# Antibody Fv variants against a PadR family regulator

The target is a PadR family transcriptional regulator from the Terrabacteria group.

Target sequence: MDNQLKKGFLETCVLANLKKADSYGYKIIQEITPLIKTSESTLYPVLRRLEDKKLVSTYSKEYNGRLRKYYQLTATGNKKLNEFKKEAEHITHIMDYILEKGGPYE

Starting Fv, with each chain numbered sequentially: VH: EVQLLESGGGLVQPGGSLRLSCAASGFTFSDFSMSWVRQAPGKGLEWVSAINYNRGSTYYADSVKGRFTISRDNSKNTLYLQMNSLRAEDTAVYYCARAWTDDGWSYNLWGRGTLVTVSS VL: QSVLTQPPSVSAAPGQKVTISCSGSSSNIGDYDVSWYQQLPGTAPKLLIYDNNKRPSGIPDRFSGSKSGTSATLGITGLQTGDEADYYCGTNGDSFETYVFGGGTKLTVL

Structure prediction before any mutation:
């Protein structure tokens, strides 16, 4: 998958994951990997960027003596996710066109 | 009390080998990623190697890759560094360090260090 | 490369304020959180600041950290003679799996 395309989907997948519940980096990796192959080196810069844009916020709690950072979807992040969802049908039609479904690209 | 104690340093000739140990106590060793950090005399800190708590994956600085091997024995609460093909530039105090944060490494517990001298 | 640049030394009088800079790149400081370490003469390093600007328990609030873009700054106010030490910034290198320290800054309290 192209890195730019992967980055865009990965950001939205993270927002969607956090919509369900607050989460932490390792758990987000485990849950997103079946959809998009990812790693700590790919995900943590994405999480940093989402925090810088204020689409997520963070807090920390101790877990097994380690300090675990949790990520939480903000109101702005939820708005961004909903904007993407509104475009989902259109994106699906674009993908069908690219994949040569249902028309002259058969 | 929570502590890390390094041992196994000493004088060795170029091309030689040493094995460093770091004994951990006062915390659940298996729950933490661990690292070796070295400091040449009169110089700054240099990260050497790390081993993750969750899968035991190992990582190395380019300067030691292929020559050093980090390992751990969770049943003995001990971290190891096998150093082979030693060079004069490997002369340093070697610190054992415990990573505290999950989302990157902040080292909140350090041993006192053990000196490795590589000299003819 | 994942080289973090610090001034080699800084000095100030007791009671004064000093800042120590740490300059990196988009692939280290830009992508990852920064920590700061204090090394008193003859001792092992000690964590002062984590997550760019947070203090572990027991670190007084006269120590502060900040990050902007690819640079980080340690601030120390109300300087004491016991603050005379070497200070290092640290962050992940070009990846999550690696770590790098800055070259270190010697603080002299005159």
């Amino acid at each position: 998958m192209d890195n730019q395309l992967k980055k865009g989907f990965l950001e939205t997948c993270v927002l969607a994951n956090l919509k369900k519940a607050d989460s932490y980096g390792y758990k987000i990796i485990q849950e997103i990997t079946p959809l998009i192959k990812t790693s700590e080196s790919t995900l943590y810069p994405v999480l940093r960027r989402l925090e810088d844009k204020k689409l997520v916020s963070t807090y920390s709690k101790e877990y097994n003596g380690r300090l675990r950072k949790y990520y939480q979807l903000t109101a702005t992040g939820n708005k961004k996710l909903n904007e993407f969802k509104k475009e989902a049908e259109h994106i699906t039609h674009i993908m069908d066109y690219i994949l040569e479904k249902g028309g002259p690209y058969e | 009390e929570v502590q890390l104690l390094e041992s196994g340093g000493g004088l060795v000739q170029p091309g030689g080998s040493l094995r460093l140990s770091c004994a951990a106590s006062g915390f659940t060793f298996s729950d933490f990623s661990m690292s070796w950090v070295r400091q040449a005399p009169g110089k700054g800190l240099e990260w050497v190697s790390a081993i993750n708590y969750n899968r035991g994956s190992t990582y190395y600085a380019d300067s030691v890759k292929g020559r050093f091997t980090i390992s751990r024995d969770n049943s003995k609460n001990t971290l190891y560094l096998q150093m082979n093909s030693l060079r004069a530039e490997d002369t340093a105090v070697y610190y054992c360090a415990r990573a505290w944060t999950d989302d990157g490494w902040s080292y909140n517990l350090w041993g006192r260090g053990t000196l490795v001298t590589v000299s003819s | 490369q994942s080289v973090l640049t610090q001034p080699p030394s800084v000095s100030a009088a007791p009671g004064q304020k000093v800042t120590i800079s740490c300059s990196g790149s988009s692939s280290n400081i830009g992508d990852y959180d920064v920590s700061w370490y204090q090394q008193l003469p003859g001792t092992a390093p000690k964590l002062l600041i984590y997550d760019n600007n947070k203090r572990p328990s027991g670190i007084p609030d006269r120590f502060s950290g900040s990050k902007s873009g690819t640079s980080a700054t340690l601030g120390i106010t109300g300087l004491q003679t016991g603050d005379e030490a070497d200070y290092y910034c640290g962050t992940n290198g070009d990846s999550f799996e690696t770590y790098v320290f800055g070259g270190g800054t010697k603080l002299t309290v005159l």

All structures here are predicted, and the changes in binding are a computational model's assessment of those interfaces, not measurements.

## Variant 1

The mutation is F to S at heavy-chain position 32, in CDR-H1, where the ring rests against target G65 and R66. This is predicted to destabilize the complex severely. No reliable binding pose emerges, so the serine's contacts cannot be read. It is probably too small and polar to cover the surface the ring occupies. The starting Fv remains the working design.

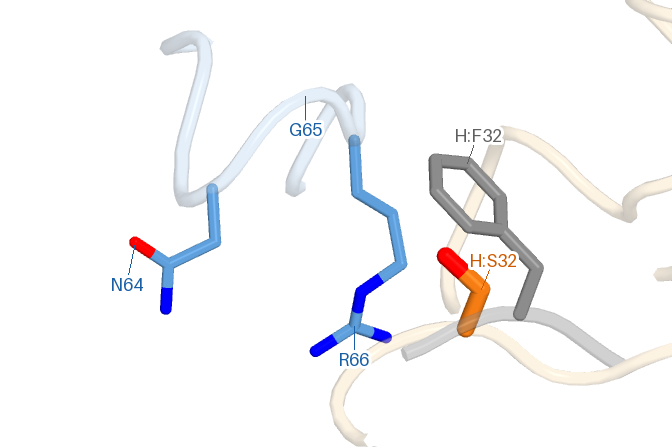
Heavy-chain F to S at position 32 beside target N64, G65 and R66, with the old side chain gray, the new one orange and target residues blue. Here and below, any dashes link polar atoms that lie close in one sampled model; only those that persist from model to model count as bonds in the text.

## Variant 2

Light-chain Y32, in CDR-L1, lies against P45 in a target helix, and the mutation is Y to H at position 32. A large destabilization is predicted, and Y32 stays. The histidine leaves P45 and only grazes target R48, although heavy-chain Y53 gains contact with target Y26. Aromatic rings stack well on proline, and the smaller, more polar imidazole seems a poor substitute here.

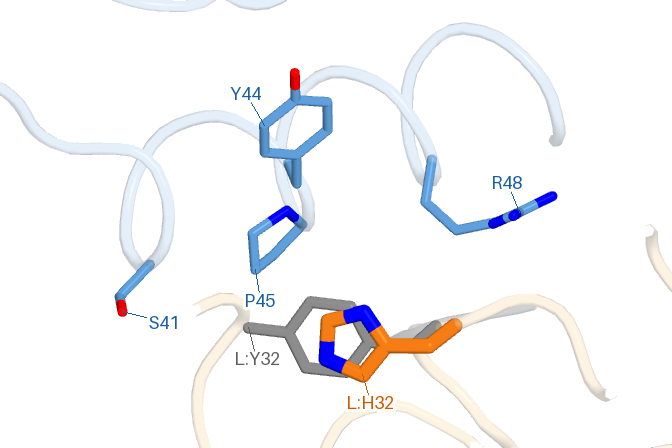
Light-chain Y to H at position 32, with target Y44, P45 and R48.

## Variant 3

The neighboring light-chain D31 also touches target P45. Changing D to R at position 31 is predicted to destabilize the complex, so the working design is unchanged. Arginine still meets P45, and the contacts do not explain the loss. A positive charge in the vicinity of target R48 may contribute.

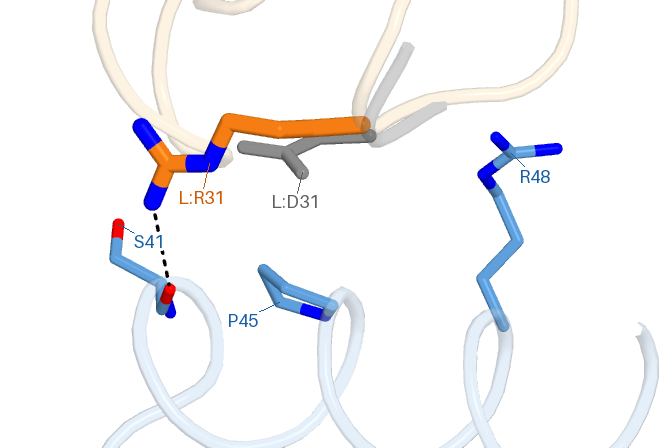
Light-chain D to R at position 31, near target S41, P45 and R48.

## Variant 4

Next is D to Q at heavy-chain position 102, in CDR-H3. The aspartate sits against target R66 and R68, forms salt bridges with both, and makes a backbone-to-backbone hydrogen bond with L67 between them. The model predicts a sharply destabilized complex, and the mutation is dropped. The variant has no dependable pose. Glutamine is longer and neutral, and likely cannot replace a carboxylate held by the arginines.

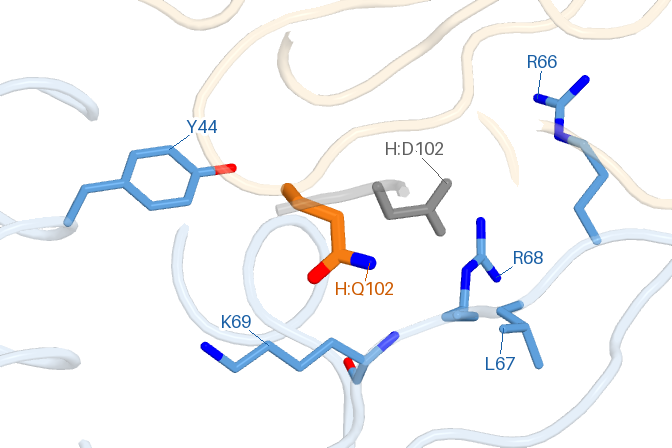
Heavy-chain D to Q at position 102, with target R66, L67 and R68.

## Variant 5

Heavy-chain Y53, in CDR-H2, lies along target R66 and hydrogen-bonds to it. The mutation, Y to R at position 53, is predicted to destabilize the complex and is not kept. The arginine still touches R66, but loses the hydrogen bond and brings positive charge close to both R66 and R68. Heavy-chain D31 also loses contact with target N64. Repulsion in place of a good polar contact is the likely cost.

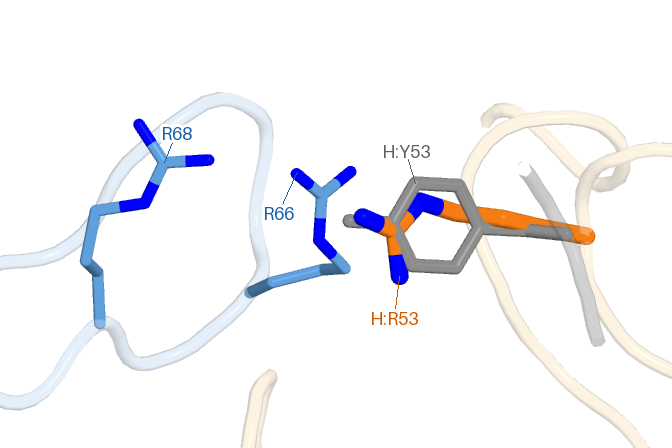
Heavy-chain Y to R at position 53, next to target R66 and R68.

## Variant 6

The mutation is N to R at heavy-chain position 54, where the CDR-H2 asparagine only brushes target Y26. It is predicted to stabilize the complex, and R54 enters the working design. The longer side chain now lies against Y26, and arginine's flat, charged end generally suits an aromatic ring. That contact apparently outweighs having target R68 nearby. Unlike the arginine at position 53, this one displaces a residue that makes little contact.

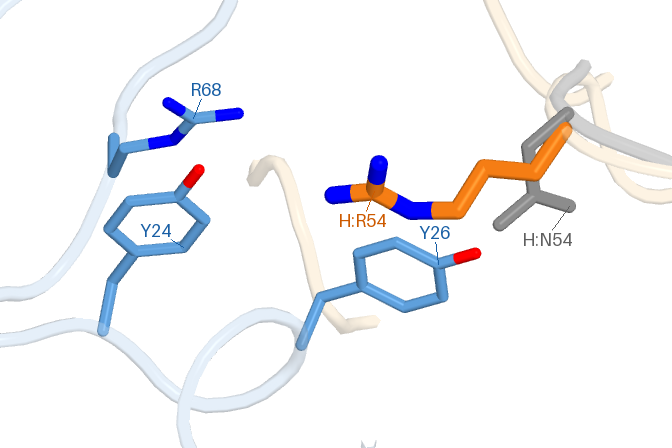
Heavy-chain N to R at position 54, with target Y24, Y26 and R68.

## Variant 7

Light-chain D33, in CDR-L1, forms salt bridges with target R48 and K69. With D to Y at position 33, the prediction is a more stable complex, and Y33 joins R54 in the working design. The tyrosine lies against R48 and K69 and hydrogen-bonds to target R48 and E51. Basic side chains have long nonpolar stems, and covering them while keeping polar contacts seems to be worth more here than the exposed salt bridges.

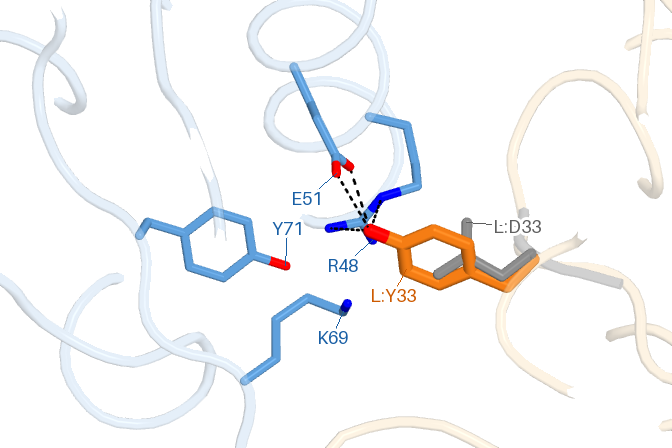
Light-chain D to Y at position 33, among target R48, E51, K69 and Y71.

## Variant 8

Here the mutation is W to G at heavy-chain position 100. This CDR-H3 tryptophan rests on target L67, and their backbones share a hydrogen bond. The model expects the change to destabilize the complex, so W100 is retained. Glycine keeps the backbone bond but loses the packing, and heavy-chain D102 loses its salt bridge to target R66. The tryptophan probably both covers the leucine and steadies the loop.

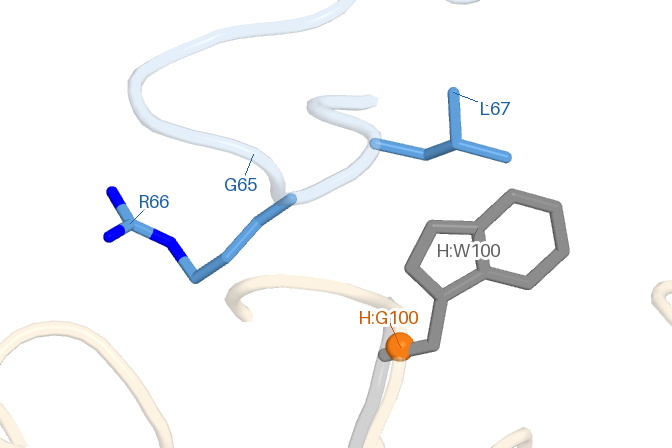
Heavy-chain W to G at position 100, beside target G65, R66 and L67.

## Variant 9

In the working design, light-chain D51 of CDR-L2 makes a salt bridge with target K69. The mutation is D to E at position 51. Predicted stability is essentially unchanged, and D51 stays. Glutamate makes the same bridge, suggesting that the flexible lysine accommodates either length of acid.

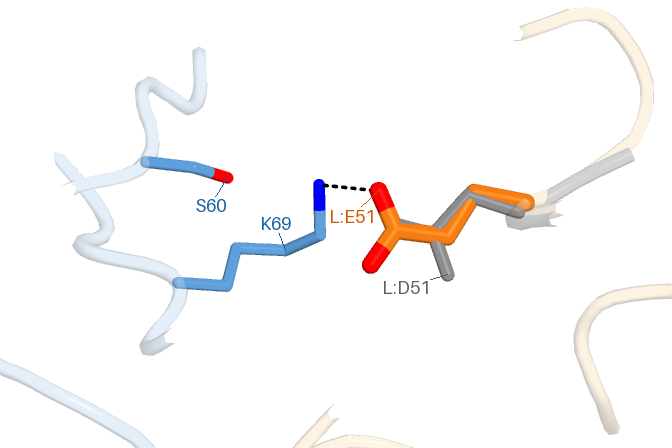
Light-chain D to E at position 51, with target S60 and K69.

## Variant 10

The mutation is D to N at heavy-chain position 102, which bridges target R66 and R68 and pairs with the L67 backbone. It is predicted to destabilize the complex greatly and is set aside. As with glutamine, the model finds no trustworthy pose. Asparagine has nearly the size and shape of aspartate, which points to the negative charge as the feature that matters.

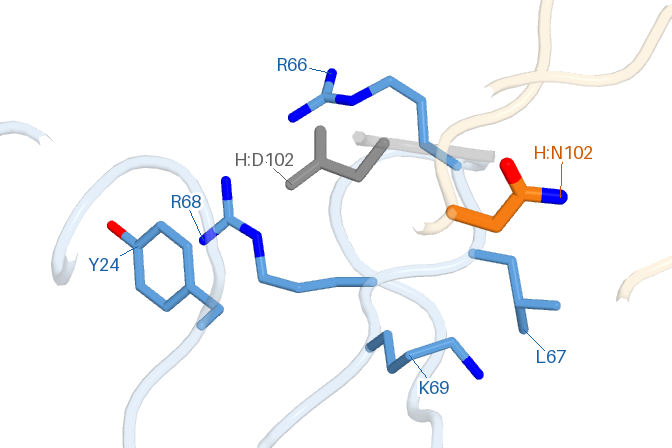
Heavy-chain D to N at position 102, laid onto the earlier design's pose, with target R66, L67 and R68.

## Variant 11

Light-chain Y33 covers target R48 and K69 and hydrogen-bonds to R48 and E51. The mutation is Y to N at position 33. A less stable complex is predicted, and the working design keeps its tyrosine. Asparagine makes only glancing contact with K69. It appears to offer neither the ring's reach nor the original aspartate's charge.

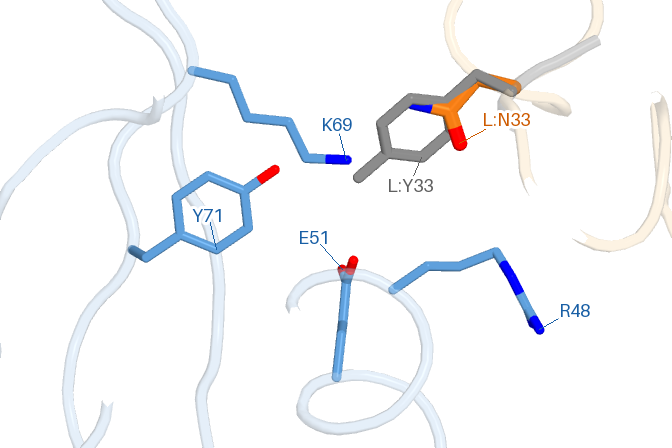
Light-chain Y to N at position 33, near target R48, E51 and K69.

## Variant 12

This variant changes Y to K at light-chain position 32, where the ring meets target P45. The predicted destabilization is large, and the mutation goes no further. Lysine holds no consistent contact with the target. Light-chain F96 also loses its packing against target E40 and its backbone hydrogen bond to S41, while heavy-chain D102 loses packing against R68. Together with the histidine result, this suggests that Y32 helps seat the wider interface.

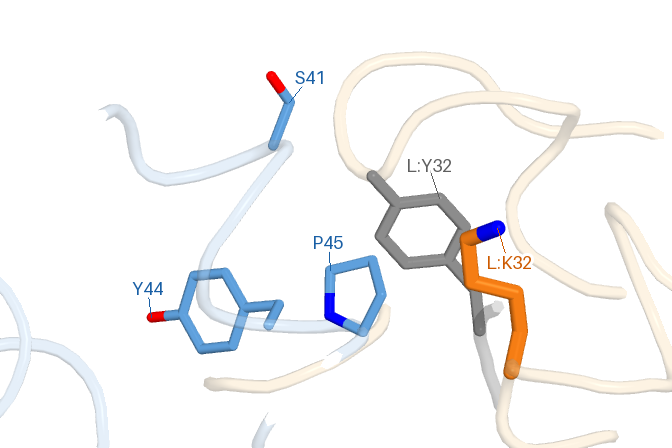
Light-chain Y to K at position 32, with target S41, Y44 and P45.

## Variant 13

Heavy-chain F32 rests against target G65 and R66, and the mutation is F to D at position 32. The complex is predicted to lose stability, so F32 remains. Aspartate hardly reaches R66, despite their opposite charges. Elsewhere, heavy-chain R55 gains a salt bridge with target E40, and heavy-chain R54 comes close to the like charge of R66. As with serine, loss of the ring's packing is the likely cause.

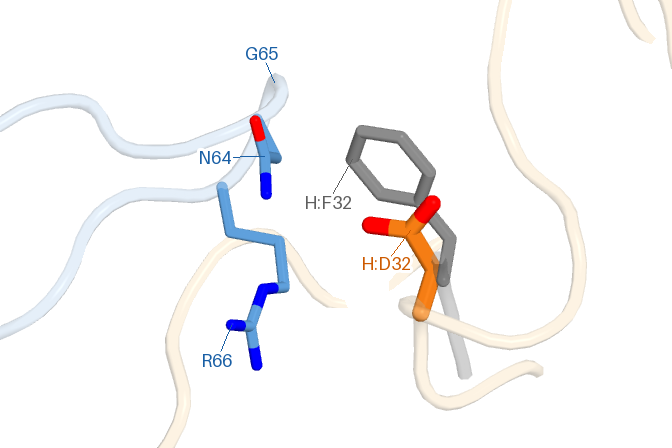
Heavy-chain F to D at position 32, beside target N64, G65 and R66.

## Variant 14

The mutation is D to N at heavy-chain position 31, in CDR-H1. The aspartate touches target N64, and its backbone hydrogen-bonds to R66. The change is predicted to stabilize the complex, and the working design now carries N31 alongside R54 and Y33. Asparagine keeps those contacts and adds a hydrogen bond to the N64 backbone, while heavy-chain D103 gains packing against target Y71. An amide can donate a hydrogen bond where a carboxylate only accepts, which plausibly explains the gain.

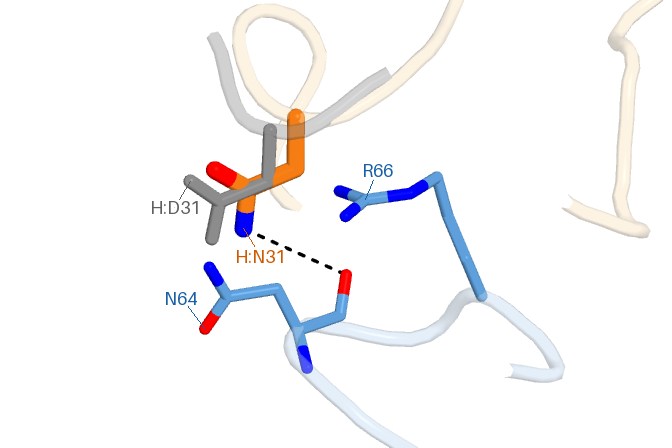
Heavy-chain D to N at position 31, with target N64 and R66.

## Variant 15

In the working design, heavy-chain D103 of CDR-H3 sits against target Y44, K69 and Y71 and hydrogen-bonds to Y71. Changing D to N at position 103 is predicted to destabilize the complex, and D103 is kept. Asparagine stays against Y44 and K69 but loses Y71. The backbone of heavy-chain D102 gains a hydrogen bond to Y44, but light-chain Y33 loses its bond to target R48, and light-chain K67 comes near that arginine. The carboxylate is probably the better partner for Y71's hydroxyl in these basic surroundings.

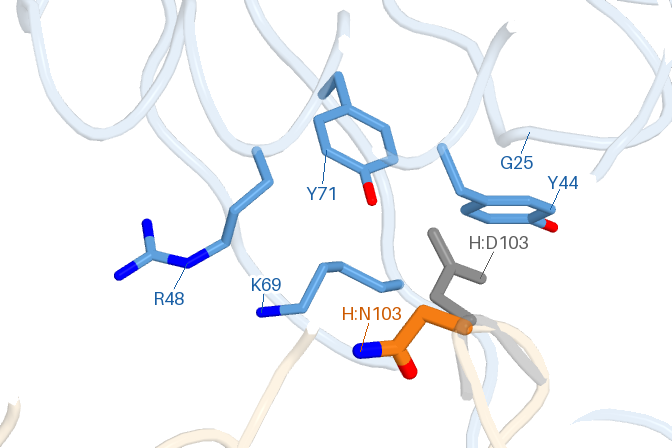
Heavy-chain D to N at position 103, among target Y44, K69 and Y71.

## Variant 16

The mutation is D to Y at heavy-chain position 102, the salt-bridge partner of target R66 and R68. The model predicts a major destabilization, leaving the working design as it is. No credible pose is found. The exchange that suits light-chain position 33 does not transfer here, presumably because tyrosine, like both amides, lacks the negative charge. Its bulk may add to the cost.

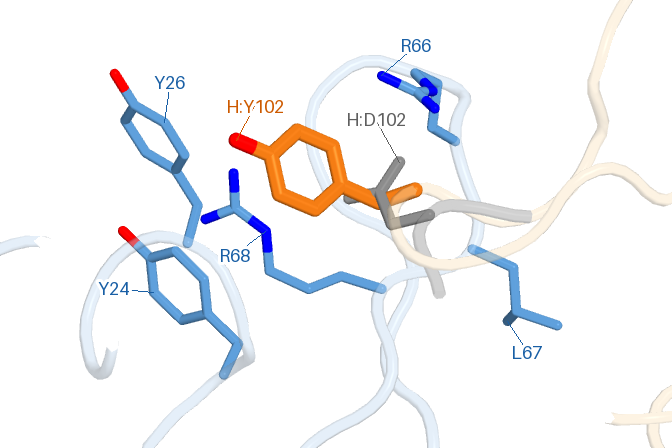
Heavy-chain D to Y at position 102, with target R66, L67 and R68.

## Variant 17

Light-chain D31 touches target P45, and the mutation is D to L at position 31. This is predicted to destabilize the complex and is not adopted. Leucine still meets P45, but heavy-chain W100 loses contact with target R66, heavy-chain D103 loses its packing and hydrogen bond with Y71, and light-chain K54 approaches target K69. The local contacts give no clear reason. Since arginine also fares worse, the aspartate's charge may help position the Fv on this basic surface.

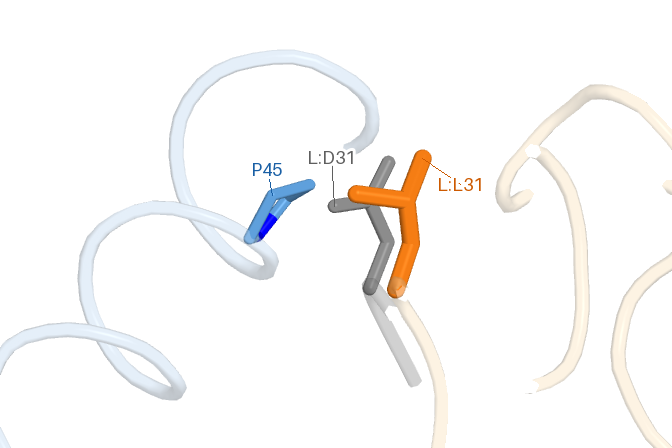
Light-chain D to L at position 31, next to target P45.

## The final design and what the target favors

The best design is variant 14, which combines N to R at heavy-chain position 54, D to Y at light-chain position 33 and D to N at heavy-chain position 31. Its interface is modelled with confidence, and its complex is predicted to be far more stable than the starting one.

Final Fv: VH: EVQLLESGGGLVQPGGSLRLSCAASGFTFSNFSMSWVRQAPGKGLEWVSAINYRRGSTYYADSVKGRFTISRDNSKNTLYLQMNSLRAEDTAVYYCARAWTDDGWSYNLWGRGTLVTVSS VL: QSVLTQPPSVSAAPGQKVTISCSGSSSNIGDYYVSWYQQLPGTAPKLLIYDNNKRPSGIPDRFSGSKSGTSATLGITGLQTGDEADYYCGTNGDSFETYVFGGGTKLTVL

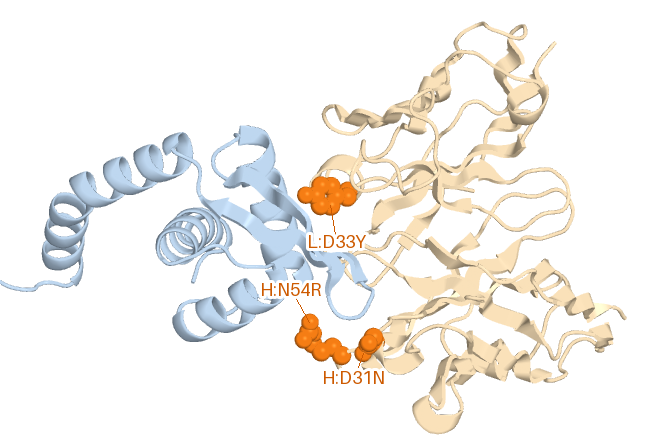
The whole final complex, with the target pale blue, the binder pale orange and side chains that differ from the start as orange spheres.

The predictions favor a binder anchored on the target strand from R66 to K69. Heavy-chain position 102 needs its aspartate to meet R66 and R68, and every neutral replacement tried is very costly. Aspartate is also preferred at heavy-chain 103, against Y71, and at light-chain 31, while either acid serves K69 from light-chain 51.

Around these charges, the predictions favor aromatic side chains: heavy-chain F32 on G65 and R66, Y53 on R66 and W100 on L67, with light-chain Y32 on P45 and Y33 across R48 and K69. At the edges, they favor a hydrogen-bond donor at heavy-chain 31 for the N64 backbone and an arginine at heavy-chain 54 that reaches Y26.

The changes to avoid are neutralizing the CDR-H3 aspartates, trading those rings for small or charged side chains, and putting positive charge directly against R66 from heavy-chain 53. Charge matching alone is a poor guide on this basic surface, since the modelled gains come from side chains that add packing or hydrogen bonds, even at the price of an acid.